# Mutating a nanobody against a Thermocrispum ANTAR domain protein

The target is an ANTAR domain-containing protein from Thermocrispum.

Target sequence: MPRSREAELLKTVQHYKTLSEQLQHALESRIAIEQAKGILSERYRITVDEAFQLLRSYCRAHNLKIADAARALTVRPEKPTAPTGHAVA

Starting nanobody, numbered sequentially along the chain: DVQLVESGGGVVQPGGSLRLSCVASGYKDRIALSGWYRQAPGKEREKVAHIFSDGSTNYADSAKGRFTISRDESKNTVYLQMNSLRPEDTAAYYCRAAGLGYRYAYWGQGTLVTVSS

Co-folded model of the target and the binder:
């Protein structure tokens, strides 16, 4: 295989590999967000739409990425140490 | 913990107005949702309005156009302005707060609103 053709093929393979990784990351972020909406909806007895409002508004107020906050809710569910727990001021 | 204290309830004639207040104290920086609920005699507690930390709102159908939820962050207070009150608005009104990191919502003890002639 000519070296110039091989270089073009390698560039094309890398392009599609990068695109595939970006698309998978976007999908995983979307899944985490949808799961977080379900968790918050059940936890607080609110609609899924209001759960998204809660998540988005909290992230906006605290300069957090929605996908990161969603992943934290879905991967590490927190149990309070008491029924009422402490809210951090 | 967050403590919520409601005030502003009372007796008012139909067509009248009341403004409810809910003062929050304690560790409040994790609150993402505040709101008002009500419970009429013999009925289940129902949402009236929510306000979120970015200022966006959500109202029950029964409240739209008559009630306004607002917040004054400098006073840690959430308000419910109730206009054009009707006898069916008679209920105990409860303040609610909820955060991202807790399973449980916080509730006030309630303030009574009676609409009668």
């Amino acid at each position: 295989m000519p070296r110039s053709r091989e270089a073009e093929l390698l560039k094309t393979v890398q392009h599609y590999k990068t695109l595939s990784e970006q698309l998978q990351h976007a999908l995983e972020s979307r899944i985490a967000i949808e799961q977080a909406k379900g968790i918050l909806s059940e936890r607080y007895r609110i609609t899924v739409d209001e759960a998204f409002q809660l998540l988005r508004s909290y992230c906006r107020a605290h300069n957090l990425k929605i996908a990161d906050a969603a992943r934290a809710l879905t991967v590490r569910p927190e149990k309070p140490t008491a029924p009422t727990g402490h809210a951090v001021a | 913990d967050v403590q919520l204290v409601e005030s502003g309830g009372g007796v008012v004639q139909p067509g009248g107005s009341l403004r409810l207040s809910c003062v929050a104290s304690g560790y409040k920086d994790r609150i993402a949702l505040s709101g008002w609920y009500r419970q009429a005699p013999g009925k289940e507690r129902e949402k009236v309005a929510h306000i979120f930390s970015d200022g966006s709102t959500n109202y029950a159908d029964s409240a739209k156009g008559r009630f306004t939820i607002s917040r004054d962050e400098s006073k840690n207070t959430v308000y419910l302005q109730m206009n054009s009150l009707r006898p069916e608005d008679t209920a105990a009104y409860y303040c609610r707060a909820a955060g991202l990191g807790y399973r449980y919502a916080y509730w006030g003890q309630g303030t009574l609103v009676t609409v009668s002639s």

All structures and changes in binding here come from computation, not measurement.

## Phenylalanine 52 to tryptophan, leucine 100 to phenylalanine

We want a binder at least as good as the running best, for now the starting design. Does this mutant clear that bar? No, it is predicted to fall far short.

Before mutation, binder Phe52 in CDR2 rests against target Gln53 and Leu54, while binder Leu100 in CDR3 nestles among target Leu40, Leu54, Leu55 and Tyr58. With both enlarged, no reliable bound arrangement emerges, and we cannot tell which is responsible.

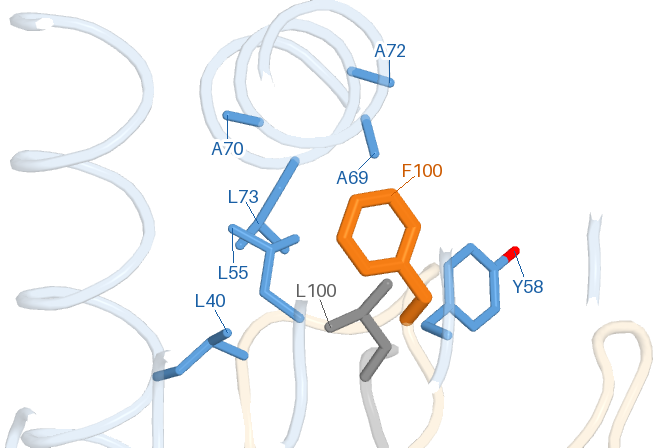
Leucine 100 to phenylalanine near target Leu40, Leu55 and Tyr58, with the old side chain gray, the new one orange and target residues blue. Here and below, any dashes link polar atoms that lie close in one sampled model; the text follows the consensus of the predictions, so the two can differ.

## Phenylalanine 52 to tryptophan

What does this mutation alone do to predicted affinity? It falls sharply.

Again the binder cannot be placed with confidence, so tryptophan is enough to do the damage. Its double ring may be too bulky for the spot beside target Gln53 and Leu54.

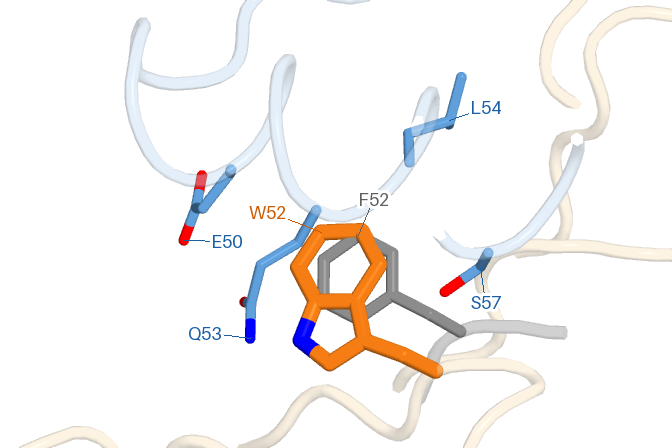
Phenylalanine 52 to tryptophan, with target Glu50, Gln53, Leu54 and Ser57.

## Alanine 32 to proline, phenylalanine 52 to methionine

Is this mutant better, worse or the same as the running best? Far worse, by prediction.

Binder Ala32 in CDR1 lies against target Leu54 and Tyr58, so both mutations affect residues touching target Leu54. No convincing complex forms. Proline may constrain the loop, or flexible methionine may replace a flat ring poorly.

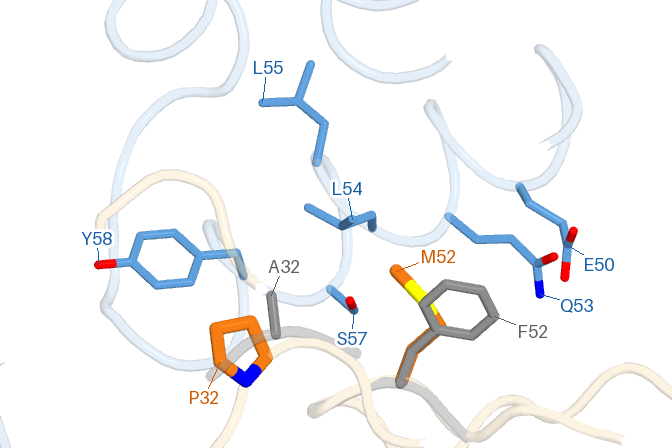
Alanine 32 to proline and phenylalanine 52 to methionine, laid onto the earlier pose near target Gln53, Leu54 and Tyr58.

## Lysine 28 to alanine, phenylalanine 52 to glutamate, arginine 96 to lysine

How does this mutant fare against the target? It is expected to fare much worse.

Binder Lys28 has no lasting contact to lose, but binder Arg96 in CDR3 leans on target Tyr44 and hydrogen-bonds to its backbone. The mutant has no dependable pose. Glutamate plausibly sits badly beside the target's greasy Leu54 and acidic Glu50, though its effect is not isolated.

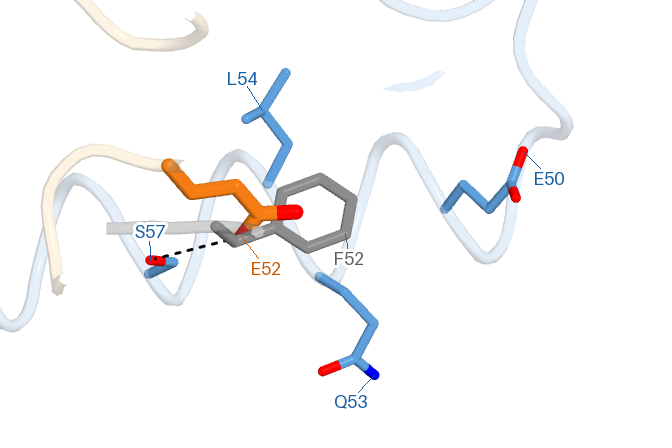
Phenylalanine 52 to glutamate, with target Glu50, Gln53 and Leu54.

## Aspartate 29 to glycine

Does this CDR1 mutant at least match the running best? Yes, and it is predicted to surpass it.

Neither residue at binder position 29 touches the target steadily, but neighbouring Arg30 gains contact with target His62. Glycine's flexibility may let the loop settle differently. This becomes the running best.

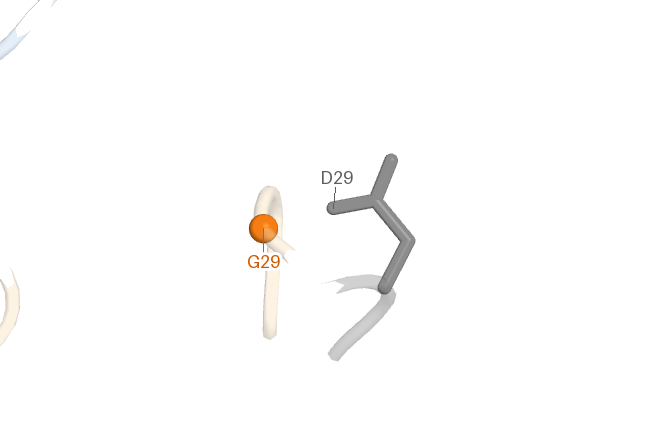
Aspartate 29 to glycine, with the old binder laid onto the new pose and no target residue close enough to draw.

## Phenylalanine 52 to tyrosine, tyrosine 104 to alanine

Which way does predicted affinity move here? It rises.

Binder Tyr52 keeps the ring against target Gln53 and Leu54, trading contact with Glu50 for Ser57. Binder His50 and Asn58 also let go of target Glu50. In CDR3, Tyr104 has no stable contact in the running best, and its replacement only grazes target Tyr44 and Val88. Neither mutation can claim the gain alone, and both carry forward.

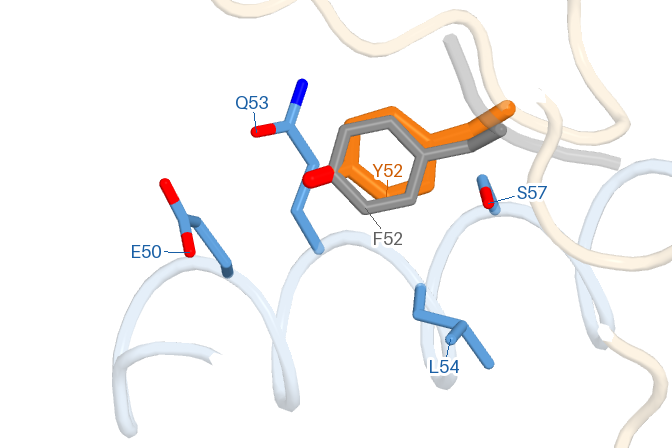
Phenylalanine 52 to tyrosine, with target Gln53, Leu54 and Ser57.

## Arginine 96 to leucine, glycine 101 to serine, alanine 104 to serine

Better, worse or the same for these CDR3 mutations? The prediction is worse.

Binder Leu96 still touches target Tyr44, but its hydrocarbon side chain cannot donate arginine's hydrogen bond. Binder Ser101 loses glycine's backbone bond to the same residue, and Ser104 makes no steady contact. The binder shifts, gaining other contacts at target Tyr44 while loosening at His62, Leu54 and Glu50. The cost may lie in that overall rearrangement.

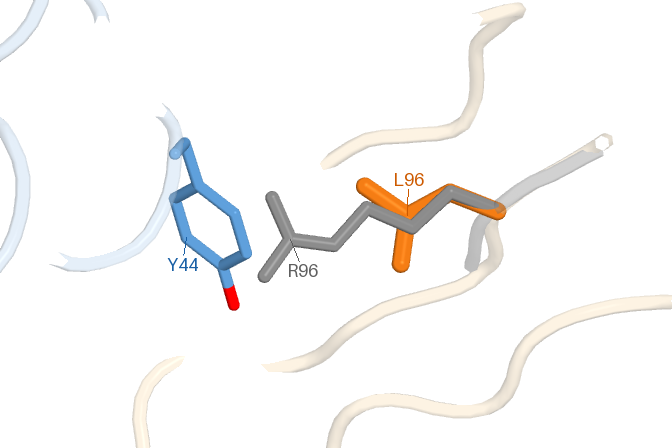
Arginine 96 to leucine beside target Tyr44, with the old binder laid onto the new pose.

## Tyrosine 102 to arginine

How does this CDR3 mutant compare with the running best? About equally, in the model.

Binder Tyr102 merely brushes target Arg43. Arginine brings a like charge near that residue but also reaches target Pro77, so repulsion and new contact may cancel. We keep tyrosine.

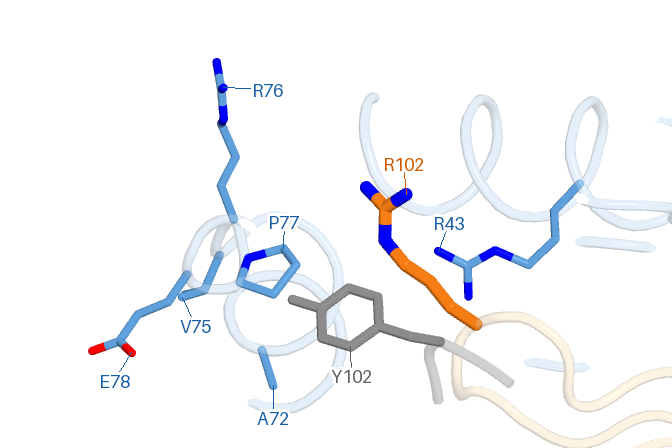
Tyrosine 102 to arginine, with target Arg43 and Pro77.

## Arginine 103 to glutamate, alanine 105 to serine

Does this mutant clear our bar? It is predicted to match the running best, without displacing it.

The pose moves, and binder position 103, previously unengaged, forms a backbone hydrogen bond to target Tyr44. Binder Ser105 lies against that tyrosine as alanine does. A charge reversal in this part of CDR3 seems tolerated.

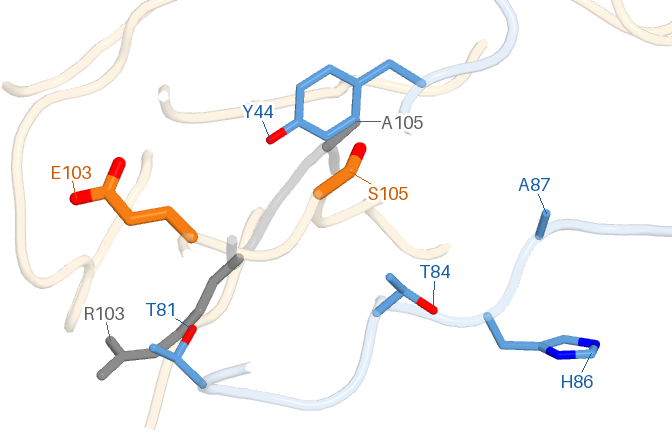
Arginine 103 to glutamate and alanine 105 to serine, with target Tyr44, Thr84 and His86.

## Arginine 96 to asparagine

What happens to predicted affinity with this shorter side chain? It holds steady.

Binder Asn96 gives up arginine's hydrogen bond and packing at target Tyr44. As the pose shifts, binder Lys47 loses packing with target Glu50, and binder Ala105 with target Tyr44. The contacts do not explain why this costs so little. Arg96 stays, but appears dispensable.

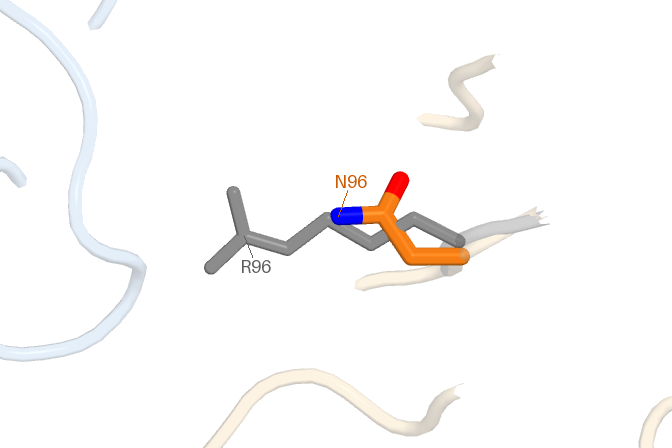
Arginine 96 to asparagine, with the old binder laid onto the new pose and no target residue within drawing range.

## Serine 53 to tyrosine, serine 56 to threonine

Is this CDR2 mutant better, worse or the same? Much worse, according to the prediction.

Binder Ser53 only skims target Ser57, Tyr58 and Ala61, whereas tyrosine presses against Ala61. The pose shifts, and binder positions 56 and 57 lose their hydrogen bonds to target Gln53, although binder Tyr52 gains one. Binder Arg30 also loses its bond to target His62. Added bulk may push the loop out of register.

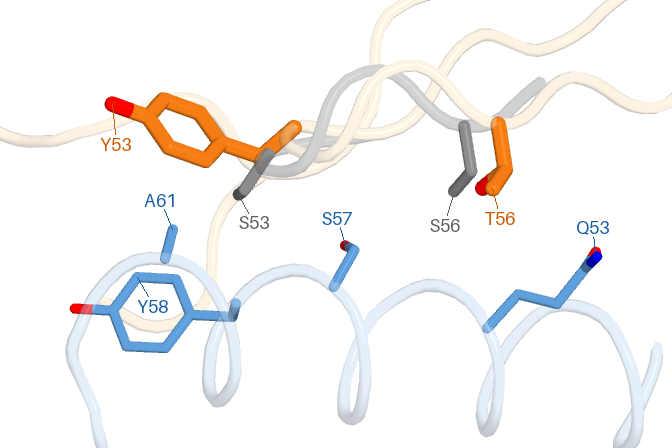
Serine 53 to tyrosine and serine 56 to threonine, with target Gln53, Ser57 and Ala61.

## Glycine 99 to asparagine, tyrosine 102 to threonine, alanine 105 to serine

How does this CDR3 mutant fare? It is expected to do about equally well, and the running best stands.

Binder Asn99 keeps glycine's backbone bond to target Tyr44, and Thr102 adds its own. Meanwhile binder Ser105 eases away from that tyrosine, and binder Arg30 loses its bond to target His62. Bonds made through the backbone can survive a change of side chain, which may explain the tolerance.

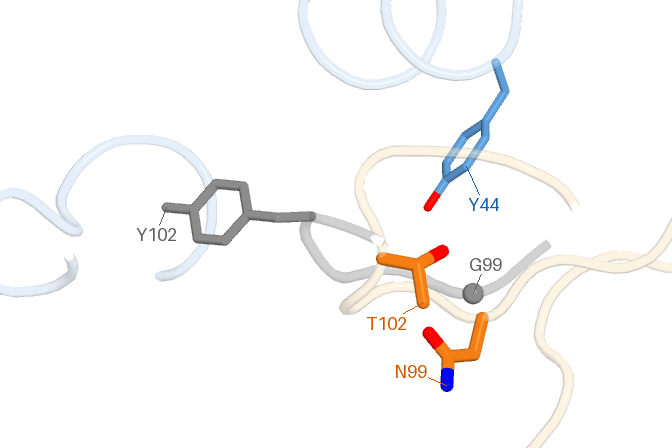
Glycine 99 to asparagine and tyrosine 102 to threonine near target Tyr44, with the old binder laid onto the new pose.

## Arginine 96 to asparagine, leucine 100 to tyrosine

Is this mutant at least as good as the running best? Yes, a predicted tie, so we keep what we have.

Binder Asn96 again disengages and the pose moves. Binder Tyr100 retains target Leu54, Leu55 and Tyr58, loses Leu40 and the backbone bond to Arg43, and reaches Leu73 and Ala69, hydrogen-bonding to the latter's backbone. Since Asn96 alone is neutral, this hydrophobic patch seems to accept a ring without rewarding it.

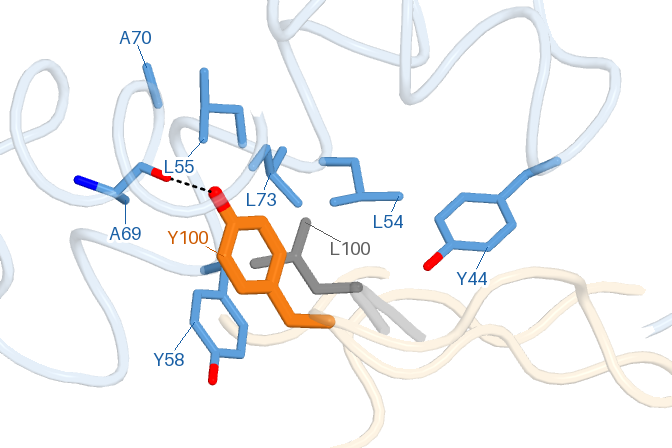
Leucine 100 to tyrosine, with target Leu54, Tyr58, Ala69 and Leu73.

## Serine 53 to aspartate, serine 56 to asparagine, arginine 96 to lysine

How does predicted affinity respond? It drops steeply.

Binder Asp53 meets target Ala61 and hydrogen-bonds to His62, and binder Lys96 preserves the bond to the backbone of target Tyr44. But the pose shifts, binder positions 56 and 57 again lose their bonds to target Gln53, and packing at target Tyr58 and Glu50 thins. Both mutants replacing Ser56 fare badly, suggesting that a small hydroxyl suits this spot, though both also alter binder position 53.

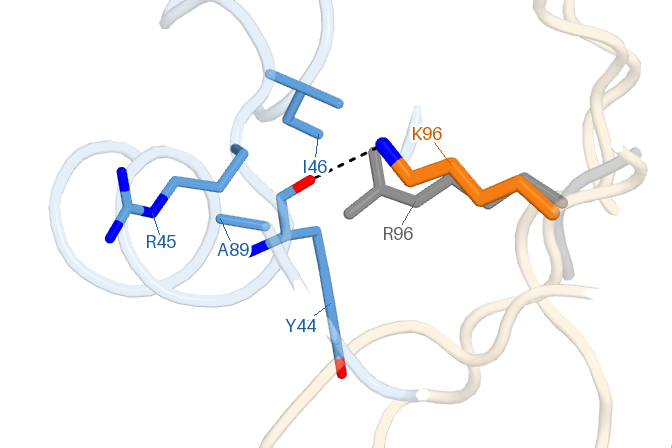
Arginine 96 to lysine, with target Tyr44, Arg45 and Ile46.

## Asparagine 58 to aspartate, glycine 101 to serine, tyrosine 106 to arginine

Better, worse or the same? The same, as modelled, so nothing carries forward.

Binder Asp58 in CDR2 loses asparagine's bond to target Gln53 and puts negative charge near target Glu50. Binder Ser101 and Arg106 make no lasting contact. New backbone bonds, from binder Ser53 to target Ser57 and binder Tyr102 to target Arg43, may compensate.

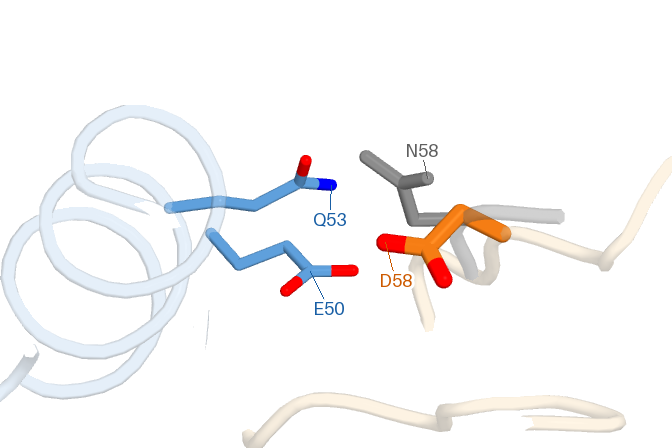
Asparagine 58 to aspartate, with target Glu50 and Gln53.

## Alanine 32 to aspartate, serine 53 to valine, tyrosine 102 to tryptophan

How does this mutant fare against the running best? It is predicted to fare better.

Binder Val53 turns serine's glancing touch into close contact with target Ser57 and Ala61, plus a backbone bond to Ser57, which binder Asp54 now hydrogen-bonds to as well. Compact, nonpolar valine plausibly suits this helix surface. Binder Trp102 gains a backbone bond to target Tyr44, while binder Asp32 keeps target Tyr58 but loses Leu54.

In the shifted pose, binder Arg30 leaves target His62, and binder Arg96 trades packing on target Tyr44 for a bond to the backbone of Arg45. No mutation is isolated, and all three enter the running best.

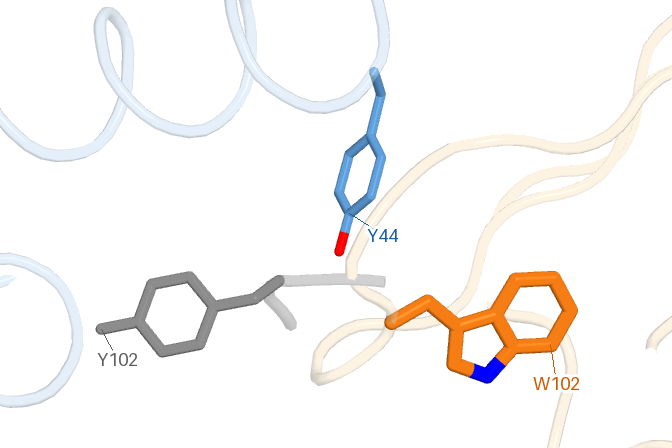
Tyrosine 102 to tryptophan near target Tyr44, with the old binder laid onto the new pose.

## Tyrosine 52 to phenylalanine

Does this reversion clear the bar? Yes, it is predicted to match the running best, which keeps its tyrosine.

Either ring covers target Gln53, Leu54 and Ser57. With a shift in pose, binder His50 and Asn58 regain contacts with target Glu50, while other binder residues lose contacts at target Leu54, Arg45 and Tyr44. The ring appears to matter here more than its hydroxyl.

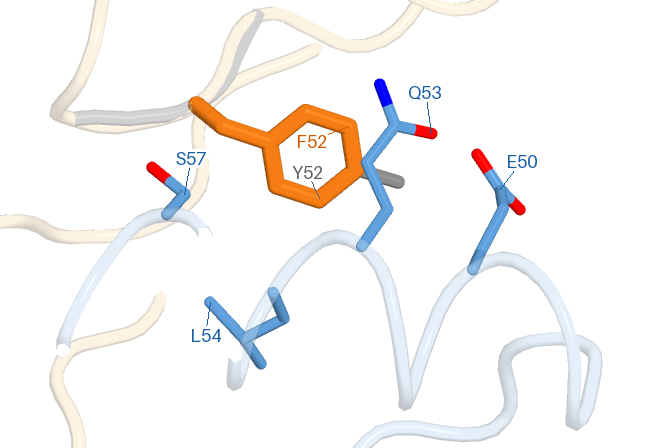
Tyrosine 52 to phenylalanine near target Gln53, Leu54 and Ser57, with the old binder laid onto the new pose.

## The resulting design and what the target wants

The best design overall carries aspartate 29 to glycine, alanine 32 to aspartate, phenylalanine 52 to tyrosine, serine 53 to valine, tyrosine 102 to tryptophan and tyrosine 104 to alanine. It is predicted to bind far better than the start, with moderate confidence in the modelled interface.

Final sequence: DVQLVESGGGVVQPGGSLRLSCVASGYKGRIDLSGWYRQAPGKEREKVAHIYVDGSTNYADSAKGRFTISRDESKNTVYLQMNSLRPEDTAAYYCRAAGLGWRAAYWGQGTLVTVSS

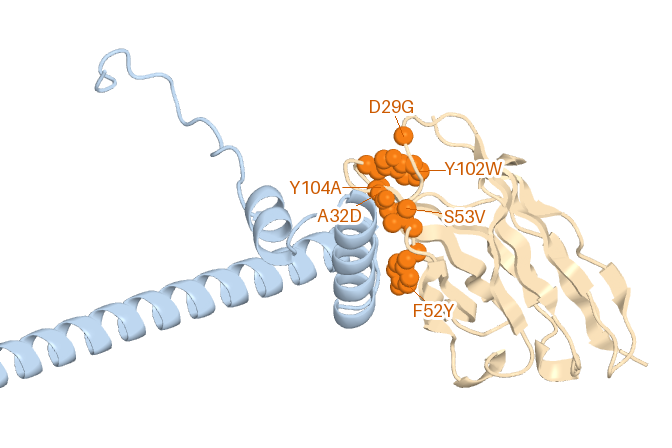
The final complex, with the target pale blue, the binder pale orange and side chains that differ from the start as orange spheres.

Along the target helix from Glu50 to Ala61, the predictions favor a single aromatic ring at binder position 52, either phenylalanine or tyrosine. They support keeping binder Ser56 beside target Gln53 and, as part of a combination, valine at binder position 53. Binder Lys47 and Asp54 form salt bridges with target Glu50 and Arg60, though neither is tested by mutation.

In CDR3, the predictions favor leucine or tyrosine at binder position 100 to cover the hydrophobic patch around target Leu54 and Tyr58. Target Tyr44 takes backbone hydrogen bonds from binder positions 99 and 102, where varied side chains are tolerated. In CDR1, glycine at position 29 helps without touching the target.

The clearest thing to avoid is tryptophan at binder position 52. The predictions also disfavor methionine or glutamate there, and tyrosine or aspartate at 53 together with a replacement of Ser56, though those warnings rest on combined mutations.